The target was an acyl carrier protein from Flavobterium: MNKQETIQELKAIVKPYILNQEAFDSLTEDTDFINDLKINSANLVDVILDIEEKYNILIDNESMERMINVKAAMAIIETKLAEKSSESPEK

The starting binder was an antibody Fv: VH: QVQLVQSGAEVKKPGASVKVSCKASGYDITDYRMGWFRQAPGQGLEWIGDIDQKDDETNYNEIFKGKATMTADTSTNTAYMELSSLRSEDTAVYYCSRLSLGLSWLYWGQGTLVTVSS VL: DIQMTQRPDSLSASVGDRVTMSCKSSQSLAGSRHHSNLLTWYQQKPGQPPKLLIYWAERRLSGVPDRFSGSGSGTDFTFTISSLQPEDIATYYCQNFDGDLWTFGQGTKVEIK

Predicted starting complex, target first:
Amino acid sequence: MNKQETIQELKAIVKPYILNQEAFDSLTEDTDFINDLKINSANLVDVILDIEEKYNILIDNESMERMINVKAAMAIIETKLAEKSSESPEK
Amino acid sequence: QVQLVQSGAEVKKPGASVKVSCKASGYDITDYRMGWFRQAPGQGLEWIGDIDQKDDETNYNEIFKGKATMTADTSTNTAYMELSSLRSEDTAVYYCSRLSLGLSWLYWGQGTLVTVSS
Amino acid sequence: DIQMTQRPDSLSASVGDRVTMSCKSSQSLAGSRHHSNLLTWYQQKPGQPPKLLIYWAERRLSGVPDRFSGSGSGTDFTFTISSLQPEDIATYYCQNFDGDLWTFGQGTKVEIK
């Protein structure tokens, strides 16, 4: 997975929801969705759903709770893509 | 890992006030909203309100406005809810719960029984 | 304001039975604008806080047994226990978020015959 490409894809996903343009323009792996980008917590659900749709993955609640910044989101995407390619039916 | 520990049971007379504490561990309370809920004996759950502890932004259920006051002390990682002008109808278990990033109340305190009797 | 009505108020069933209960909202619960309803199901046993089982109408929380499931959209939601176990004796609550307010149903109490 290309990290730079993923960062640009995440940047596009969050763009409709950000309230801090400066943090968005200088977005890095350490950029926090709520504290830096000022994304309303209610809208973070829409970000998660957009990520799921973009990558055709399922982000479970445990992963969702860790998704506070761009780095965490990229790690979750990588993990869920890997699980999807080798996944057995979940019980 | 995430744990919410509430203050102990209270017995109060009508007209008094009570302040319930909810101490969080395993995370920083400024990162997630804290909600407060009421459950009278044998009754269902009611949402009282919730607070963003970073800036003290609050959202109250209309029926609890003027009755409940939510605050936080970020230096002790503790949220508080105060109920004023207690009546016997306020006898209930009061819960704190942390809002998850998926808009679900996932982590709950153990509950605090407040008994209001003359 | 949205009201959440659960049916039935209580039920009694045998171990191994399929148990189904409904939650109806007074207004459509379209959920987030993309595709999830913000409808949650909780289990509550006497003397305990609520335990989240299902979020976004149909997603089972990690660690929740497969026998618990949720479905529905709009105004009509269903919670199912595919094979009732003795430890499932509890009251079950649905809960909605409409973007501003959190509203609970009155609960469905489940007992074993």
């Amino acid at each position: 997975m290309n990290k730079q490409e993923t960062i640009q894809e995440l940047k596009a996903i969050v763009k409709p929801y950000i309230l801090n343009q400066e943090a968005f323009d200088s977005l890095t792996e350490d950029t926090d969705f709520i504290n830096d980008l000022k994304i309303n917590s209610a809208n973070l659900v829409d970000v998660i759903l957009d990520i799921e749709e973009k990558y055709n993955i399922l982000i479970d609640n445990e992963s969702m709770e860790r998704m506070i910044n761009v780095k965490a989101a990229m790690a979750i995407i990588e993990t869920k893509l890997a699980e999807k390619s080798s996944e057995s039916p979940e019980k | 890992q995430v744990q919410l520990v509430q203050s102990g049971a209270e017995v109060k007379k009508p007209g008094a006030s009570v302040k319930v504490s909810c101490k969080a561990s395993g995370y920083d309370i400024t990162d997630y909203r804290m909600g407060w809920f009421r459950q009278a004996p044998g009754q269902g759950l009611e949402w009282i309100g919730d607070i963003d502890q970073k800036d003290d932004e609050t959202n109250y259920n209309e029926i609890f406005k003027g009755k409940a006051t939510m605050t936080a002390d970020t230096s002790t990682n503790t949220a508080y809810m105060e109920l004023s002008s207690l009546r016997s109808e306020d006898t209930a278990v009061y819960y704190c719960s942390r809002l998850s990033l998926g808009l679900s109340w996932l982590y709950w305190g153990q509950g605090t029984l407040v008994t209001v009797s003359s | 304001d949205i009201q959440m009505t659960q049916r039935p108020d209580s039920l009694s069933a045998s171990v191994g039975d399929r148990v189904t209960m409904s939650c109806k909202s007074s207004q459509s619960l379209a959920g987030s604008r993309h595709h999830s309803n913000l409808l949650t199901w909780y289990q509550q046993k006497p003397g305990q806080p609520p335990k989240l089982l299902i979020y976004w109408a149909e997603r089972r929380l990690s660690g929740v047994p497969d026998r618990f499931s949720g479905s529905g959209s709009g105004t009509d939601f269903t919670f199912t226990i595919s094979s009732l176990q003795p430890e499932d004796i509890a009251t079950y609550y649905c809960q909605n978020f409409d973007g501003d307010l959190w509203t609970f149903g009155q609960g469905t109490k489940v007992e074993i015959k």

Nothing was tested at the bench, so all structures and binding effects here are computed predictions. H: and L: mark heavy- and light-chain residues, numbered sequentially along each chain, and target residues have no prefix.

The site was largely helical, with a hydrophobic patch flanked by acidic residues. At the start, L:Trp56 covered Val45, Ile48, Leu49 and Met64. On one flank, L:Ser32 and L:His34 hydrogen-bonded to Asp46 and Asp50, respectively. On the other, H:Arg98 formed a salt bridge with Glu65. Each variant was built on and compared with the reference, meaning the best design up to that point.

## Variant 1: H:Leu101Ile and L:Asp98Tyr

H:Leu101, in CDR-H3, lay against Leu44, Met64 and Glu65, while L:Asp98, in CDR-L3, had no stable partner. The double mutant was predicted to bind more avidly than the starting design and became the reference.

The isoleucine kept those contacts and added Met67 and Ile68, whereas the tyrosine only grazed Ala42. The β-branched shape may have suited this hydrophobic surface, although neither swap was tested alone.

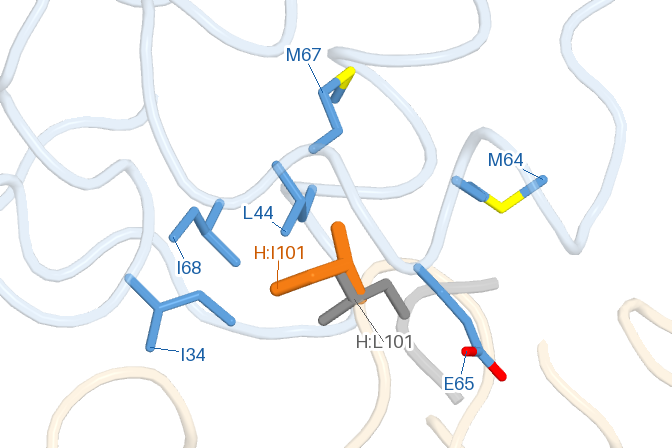
H:Leu101Ile near Leu44, Met64, Met67 and Ile68, with the old side chain gray, the new one orange and target residues blue. Throughout, dashed lines are the polar contacts of just the one model drawn; some don't hold up in repeat predictions, and the text doesn't count them.

## Variant 2: H:Leu103Phe, L:His34Ile and L:Arg60Tyr

H:Leu103 touched Asn61 and Met64, and L:Arg60 brushed Asn61. L:His34 rested on Asp46 and Leu49 and hydrogen-bonded to Asp50. Introduced into the reference, these swaps produced a computed loss in binding.

The phenylalanine moved to Ser41 and Ala42, the isoleucine lost Asp50, and the tyrosine found no lasting contact. Removing a polar partner from the acidic flank was one plausible cost.

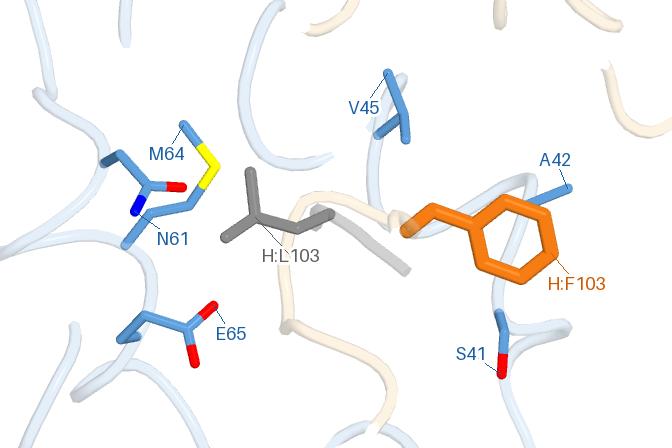
H:Leu103Phe with Ser41, Ala42, Asn61 and Met64.

## Variant 3: H:Asp31Gly and L:Phe97Arg

H:Asp31, in CDR-H1, touched Ile68 and sat near the like-charged Asp32. L:Phe97, in CDR-L3, lay on Ser41 and Val45. With both swaps, the binder was expected to hold the target less avidly.

The pose shifted, with the glycine out of contact and the arginine just reaching Ala42. Lost packing probably outweighed any relief from charge repulsion.

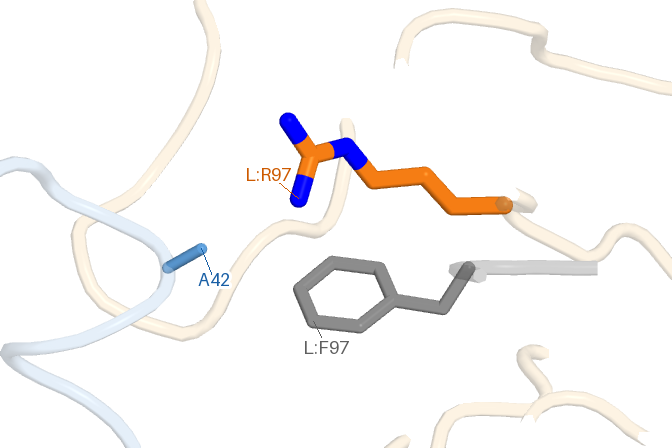
L:Phe97Arg near Ala42, with the old binder overlaid on the new pose.

## Variant 4: H:Tyr32Phe and L:Tyr55Trp

H:Tyr32 hydrogen-bonded to the Glu65 backbone and touched Ile68, while the framework residue L:Tyr55 leaned on Asn61. In the prediction, this pair seemed to hurt binding.

The tryptophan added Met64, but the phenylalanine, lacking a hydroxyl, only skimmed Glu65. The missing hydrogen bond may have mattered more than the extra packing.

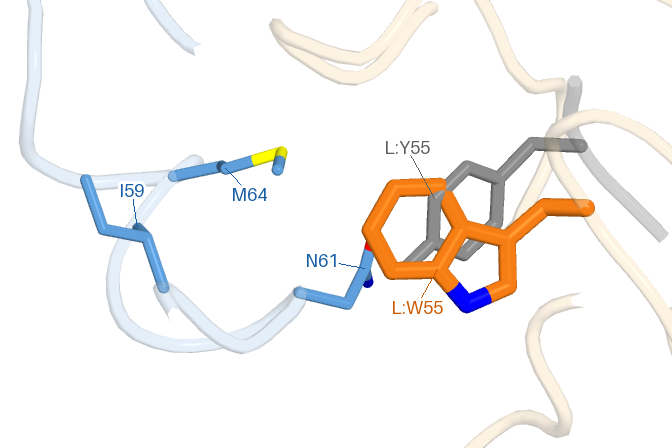
L:Tyr55Trp beside Ile59, Asn61 and Met64.

## Variant 5: H:Leu103Gly and L:Ser36Ile

H:Leu103 still lay against Asn61 and Met64, and L:Ser36, in CDR-L1, scarcely reached Val45 and Leu49. The mutant was predicted to bind more avidly than the reference and replaced it.

The isoleucine settled onto Val45 and Leu49, a sensible match of aliphatic groups. The glycine only brushed Ser41, but may have let CDR-H3 relax, since the H:Ile101 backbone gained a hydrogen bond to Glu65. Either swap could have driven the gain.

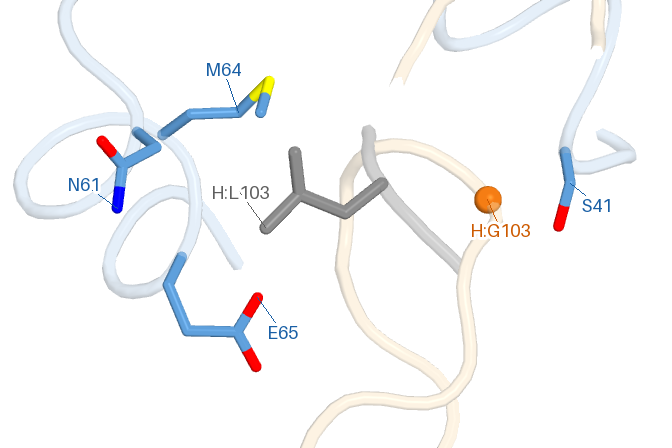
H:Leu103Gly with Ser41, Asn61, Met64 and Glu65.

## Variant 6: H:Arg98Tyr, L:Tyr55His and L:Phe97Lys

H:Arg98 paired with Glu65, L:Tyr55 touched Asn61 and Met64, and L:Phe97 covered Ser41, Ala42 and Val45. Together, the swaps produced a large loss in modelled binding.

The tyrosine hydrogen-bonded to Glu65 and the histidine kept Met64, but the lysine made no stable contact. As in variant 3, replacing L:Phe97 with a charged residue was a likely contributor.

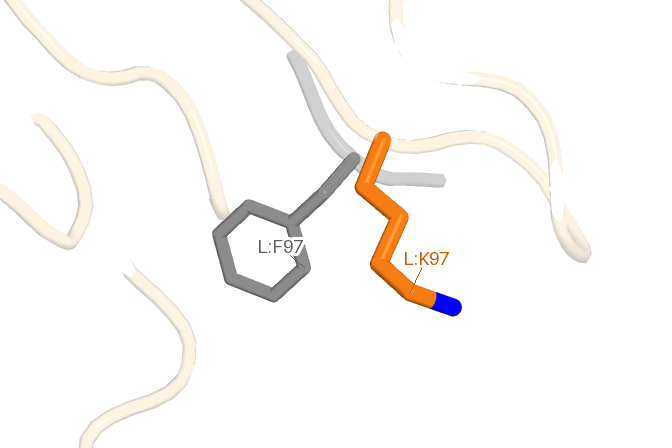
L:Phe97Lys, with the old binder overlaid on the new pose.

## Variant 7: H:Asp52Tyr, L:Gly31Ser and L:Gly99Asp

H:Asp52, in CDR-H2, touched Asn35 and formed a salt bridge with Lys38. Neither glycine engaged the target consistently. With these swaps, the binder was expected to bind more avidly, and all three were carried forward.

The tyrosine kept Asn35 without the salt bridge, and L:Asp99 remained unengaged. L:Ser31 and the neighbouring L:Ser32 backbone both gained hydrogen bonds to Asp46. Better satisfying that carboxylate may have helped, though its share was not isolated.

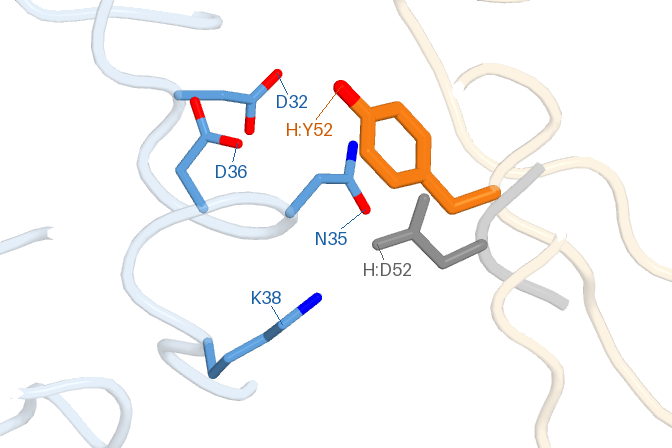
H:Asp52Tyr near Asp32, Asn35, Asp36 and Lys38.

## Variant 8: L:His34Tyr and L:Leu38Phe

L:His34 touched Leu49 and hydrogen-bonded to Asp50 and, through its backbone, Asp46. L:Leu38 sat on Ala42 and Val45. The pair appeared to weaken predicted binding.

The phenylalanine kept the same partners, while the tyrosine bonded to Asp50 and Glu53. However, the backbones of L:Ser32, L:Arg33 and L:Tyr34 no longer bonded to Asp46, suggesting that added bulk had disturbed CDR-L1.

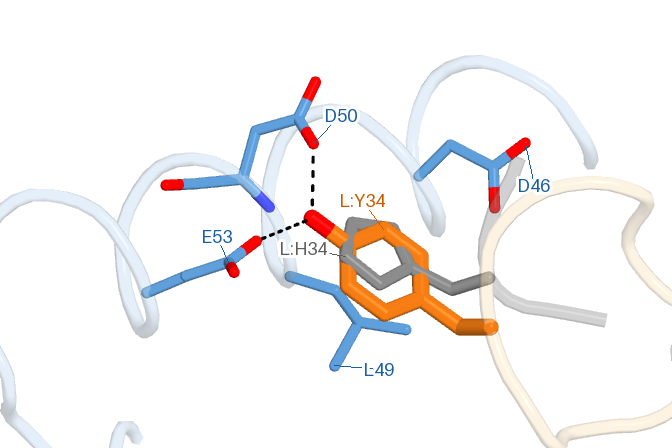
L:His34Tyr with Asp46, Leu49, Asp50 and Glu53.

## Variant 9: H:Arg33Tyr and L:His34Tyr

H:Arg33, in CDR-H1, hydrogen-bonded to Asn35, and L:His34 held Asp46, Leu49 and Asp50. This mutant was predicted to bind far less avidly than the reference.

H:Tyr33 merely grazed Ile34, and L:Tyr34 again reached Glu53 while losing its backbone bond to Asp46. The salt bridge from H:Glu57 to Lys38 also disappeared, so damage on both flanks may have added up.

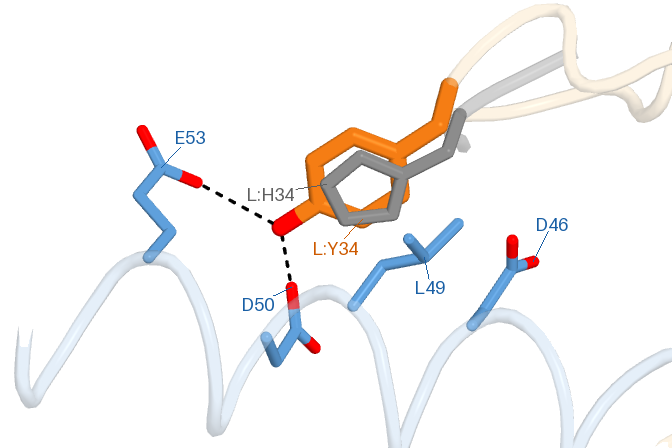
L:His34Tyr in this variant, beside Asp46, Leu49, Asp50 and Glu53.

## Variant 10: H:Glu57Tyr and L:Phe97Gln

H:Glu57, in CDR-H2, paired with Lys38, and L:Phe97 covered Ser41, Ala42 and Val45. Placed in the reference, the swaps produced a large computed loss in binding.

The tyrosine had no steady partner and the glutamine hardly reached Ser41. Both the lost ion pair and the lost hydrophobic cover were plausible causes.

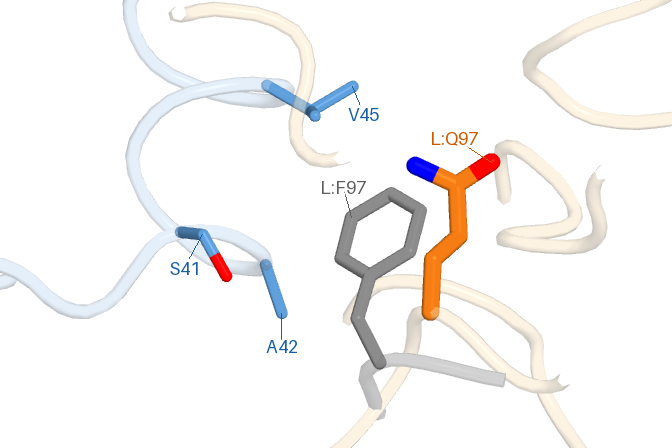
L:Phe97Gln near Ser41, Ala42 and Val45.

## Variant 11: H:Arg33Tyr

Here only H:Arg33, the hydrogen-bond partner of Asn35, changed. With this swap, the binder was expected to bind less avidly.

The tyrosine rested on Ile34 without bonding to Asn35, and H:Ile101 lost its backbone bond to Glu65. A long, flexible donor apparently suited this target loop better than a ring. The milder loss than in variant 9 suggested that L:His34Tyr had also done harm there.

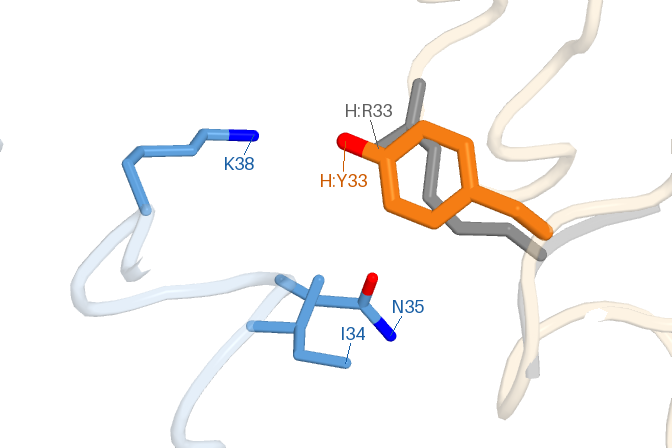
H:Arg33Tyr with Ile34, Asn35 and Lys38.

## Variant 12: H:Ser100Arg

H:Ser100, in CDR-H3, hydrogen-bonded to Glu65. The swap seemed to help modelled binding and joined the reference.

The arginine hydrogen-bonded to Asn61. Meanwhile, H:Tyr107 gained a bond to Glu65, and H:Arg98 lost its salt bridge there. The gain belonged to this one swap, perhaps through longer reach and positive charge near an acidic surface, though the new arginine formed no salt bridge.

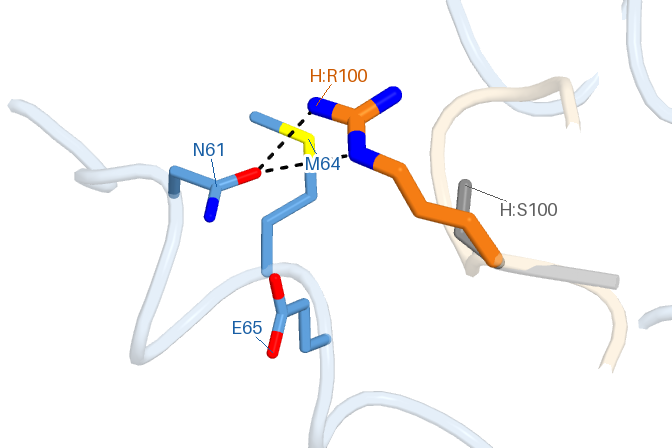
H:Ser100Arg near Asn61, Met64 and Glu65.

## Variant 13: L:Leu38Phe

L:Leu38, in CDR-L1, lay on Ala42 and Val45. The mutant was predicted to bind about as well as the reference, which stayed unchanged.

The phenylalanine covered the same residues, so either hydrophobic side chain seemed adequate. This pointed to L:His34Tyr as the problem in variant 8, although the background differed.

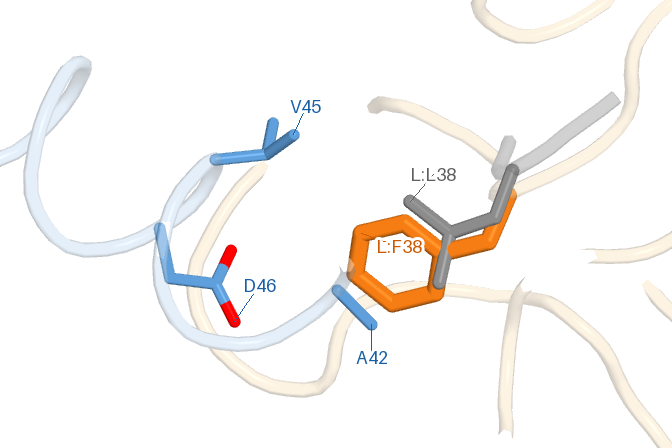
L:Leu38Phe beside Ala42, Val45 and Asp46.

## Variant 14: L:Tyr98Arg

L:Tyr98 made only glancing contact with Ala42. Introducing arginine produced no net change in computed binding, and the tyrosine was retained.

The arginine was equally peripheral, which probably explained why such different chemistry mattered so little.

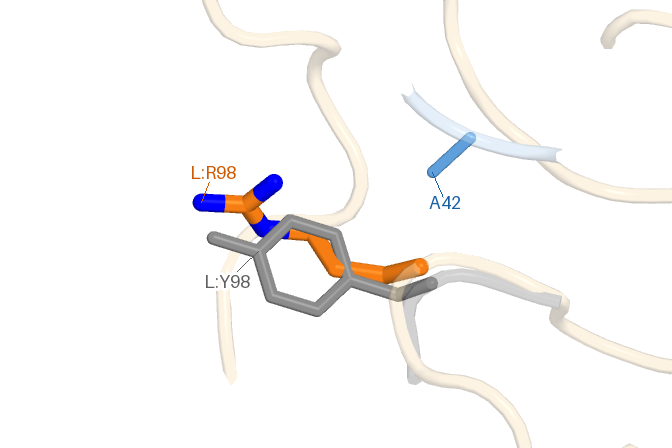
L:Tyr98Arg near Ala42.

## Variant 15: H:Glu57Trp and L:Arg33His

H:Glu57 paired with Lys38, while L:Arg33 touched Asp46 and formed salt bridges with Asp50 and Glu53. With both swaps, the binder was expected to bind far less avidly.

The tryptophan only skimmed Lys38, and the histidine kept Asp46 alone. H:Asp55 took over the pairing with Lys38, but evidently could not offset the removal of complementary charge on both flanks.

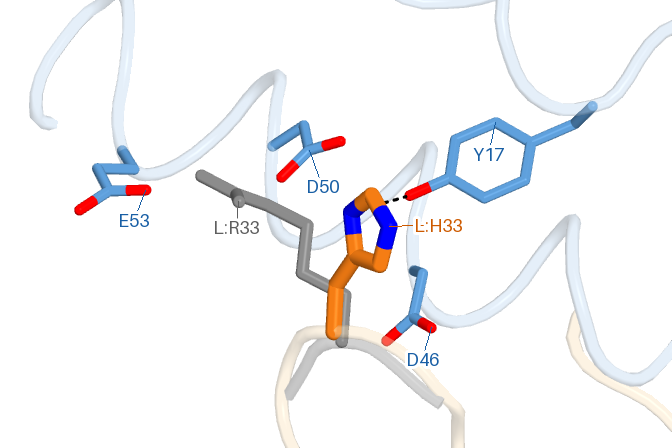
L:Arg33His with Tyr17, Asp46, Asp50 and Glu53.

## Variant 16: H:Leu106Gly and L:Asp100Asn

H:Leu106, in CDR-H3, leaned on Glu65, and L:Asp100, in CDR-L3, brushed Asn40 and Ser41. The pair seemed to hurt predicted binding badly.

The glycine lost contact, the asparagine just reached Asn40, and L:Phe97 came off Val45. Yet Glu65 gained salt bridges, so the contacts did not readily explain so large a loss.

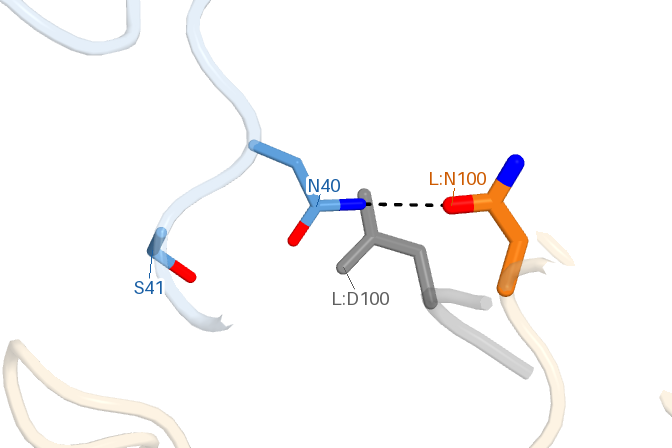
L:Asp100Asn near Asn40 and Ser41.

## Variant 17: H:Gly102Thr, L:Ile36Pro and L:Tyr98Phe

H:Gly102 lightly touched Val45, Ile48 and Met64, L:Ile36 lay on Val45 and Leu49, and L:Tyr98 grazed Ala42. The triple mutant was predicted to bind much less avidly than the reference.

The threonine met Met64, the proline kept both partners, and the phenylalanine had no stable contact. H:Ile101 lost its packing against Glu65 and Ile68. Removing a glycine and adding a proline both restrict the backbone, so loop strain was a possible cause.

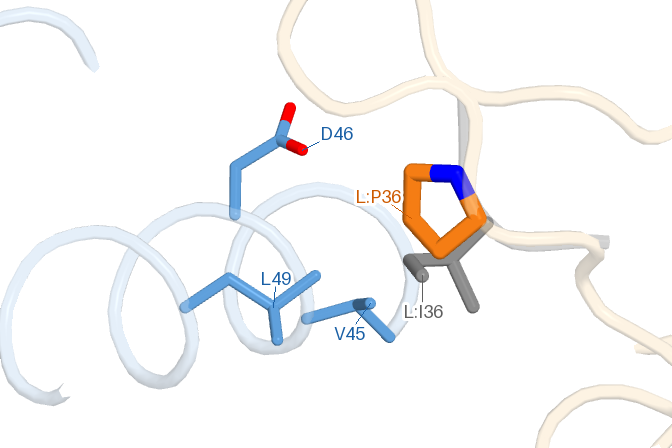
L:Ile36Pro beside Val45, Asp46 and Leu49.

## Variant 18: H:Arg100Thr and H:Ile101Leu

H:Arg100 hydrogen-bonded to Asn61, and H:Ile101 covered Met64, Glu65, Met67 and Ile68. Introduced into the reference, these swaps produced a loss in modelled binding.

The threonine rested on Glu65, while the leucine traded Glu65 and Ile68 for Ile34, Leu44 and Ile48. Giving up the arginine probably contributed, given variant 12, but the leucine's role remained unresolved.

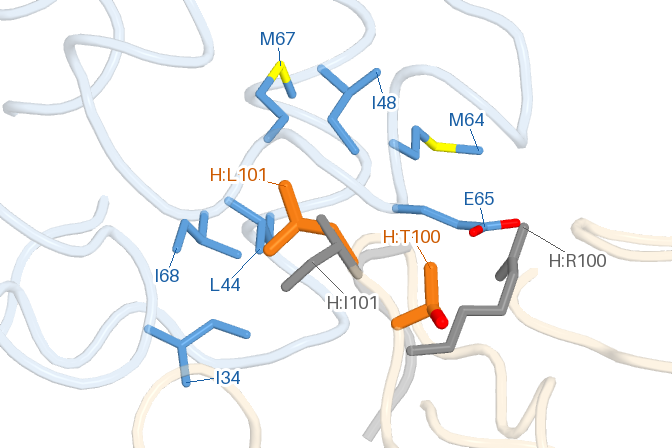
H:Arg100Thr and H:Ile101Leu with Ile34, Leu44, Ile48, Met64, Glu65, Met67 and Ile68.

## The final design and what the target favored

Variant 12 was the best overall, with far better predicted binding than the start: VH: QVQLVQSGAEVKKPGASVKVSCKASGYDITDYRMGWFRQAPGQGLEWIGDIYQKDDETNYNEIFKGKATMTADTSTNTAYMELSSLRSEDTAVYYCSRLRIGGSWLYWGQGTLVTVSS VL: DIQMTQRPDSLSASVGDRVTMSCKSSQSLASSRHHINLLTWYQQKPGQPPKLLIYWAERRLSGVPDRFSGSGSGTDFTFTISSLQPEDIATYYCQNFYDDLWTFGQGTKVEIK

It carried H:Asp52Tyr, H:Ser100Arg, H:Leu101Ile, H:Leu103Gly, L:Gly31Ser, L:Ser36Ile, L:Asp98Tyr and L:Gly99Asp.

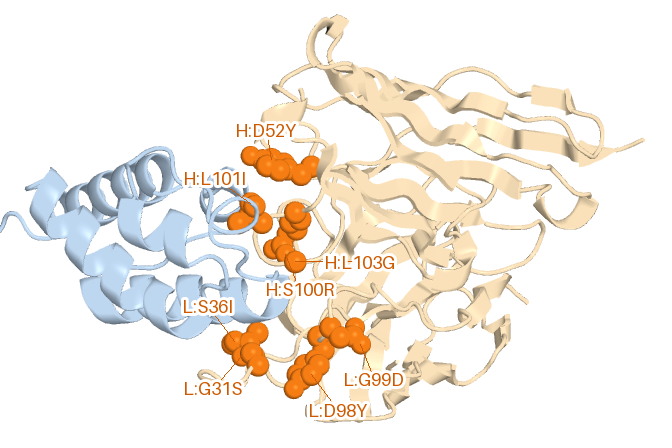
The final complex, with the target pale blue, the binder pale orange and side chains that differ from the start as orange spheres.

At the centre of the site, the predictions favored hydrophobic cover. L:Ile36, L:Leu38, L:Trp56 and L:Phe97 surrounded Val45 and its neighbours, while H:Ile101 lay across Met64, Met67 and Ile68.

Around that patch, they favored hydrogen-bond donors and complementary charges. L:Ser31, L:Ser32, L:Arg33 and L:His34 served the acidic stretch of Asp46, Asp50 and Glu53. H:Arg33 met Asn35, H:Glu57 met Lys38, H:Arg100 met Asn61, and H:Tyr32 and H:Tyr107 bonded to Glu65. Single swaps supported the arginines H:Arg33 and H:Arg100, while the other preferences rested on combined swaps or modelled contacts.

The predictions tolerated L:Leu38Phe and L:Tyr98Arg without rewarding them. They disfavored variants that made L:Phe97 polar, replaced L:His34, put aromatic rings in place of H:Arg33, H:Glu57 or L:Arg33, or altered backbone freedom at H:Gly102, H:Leu106 or L:Ile36. A bigger side chain with new contacts was often a poor trade when it cost an existing hydrogen bond.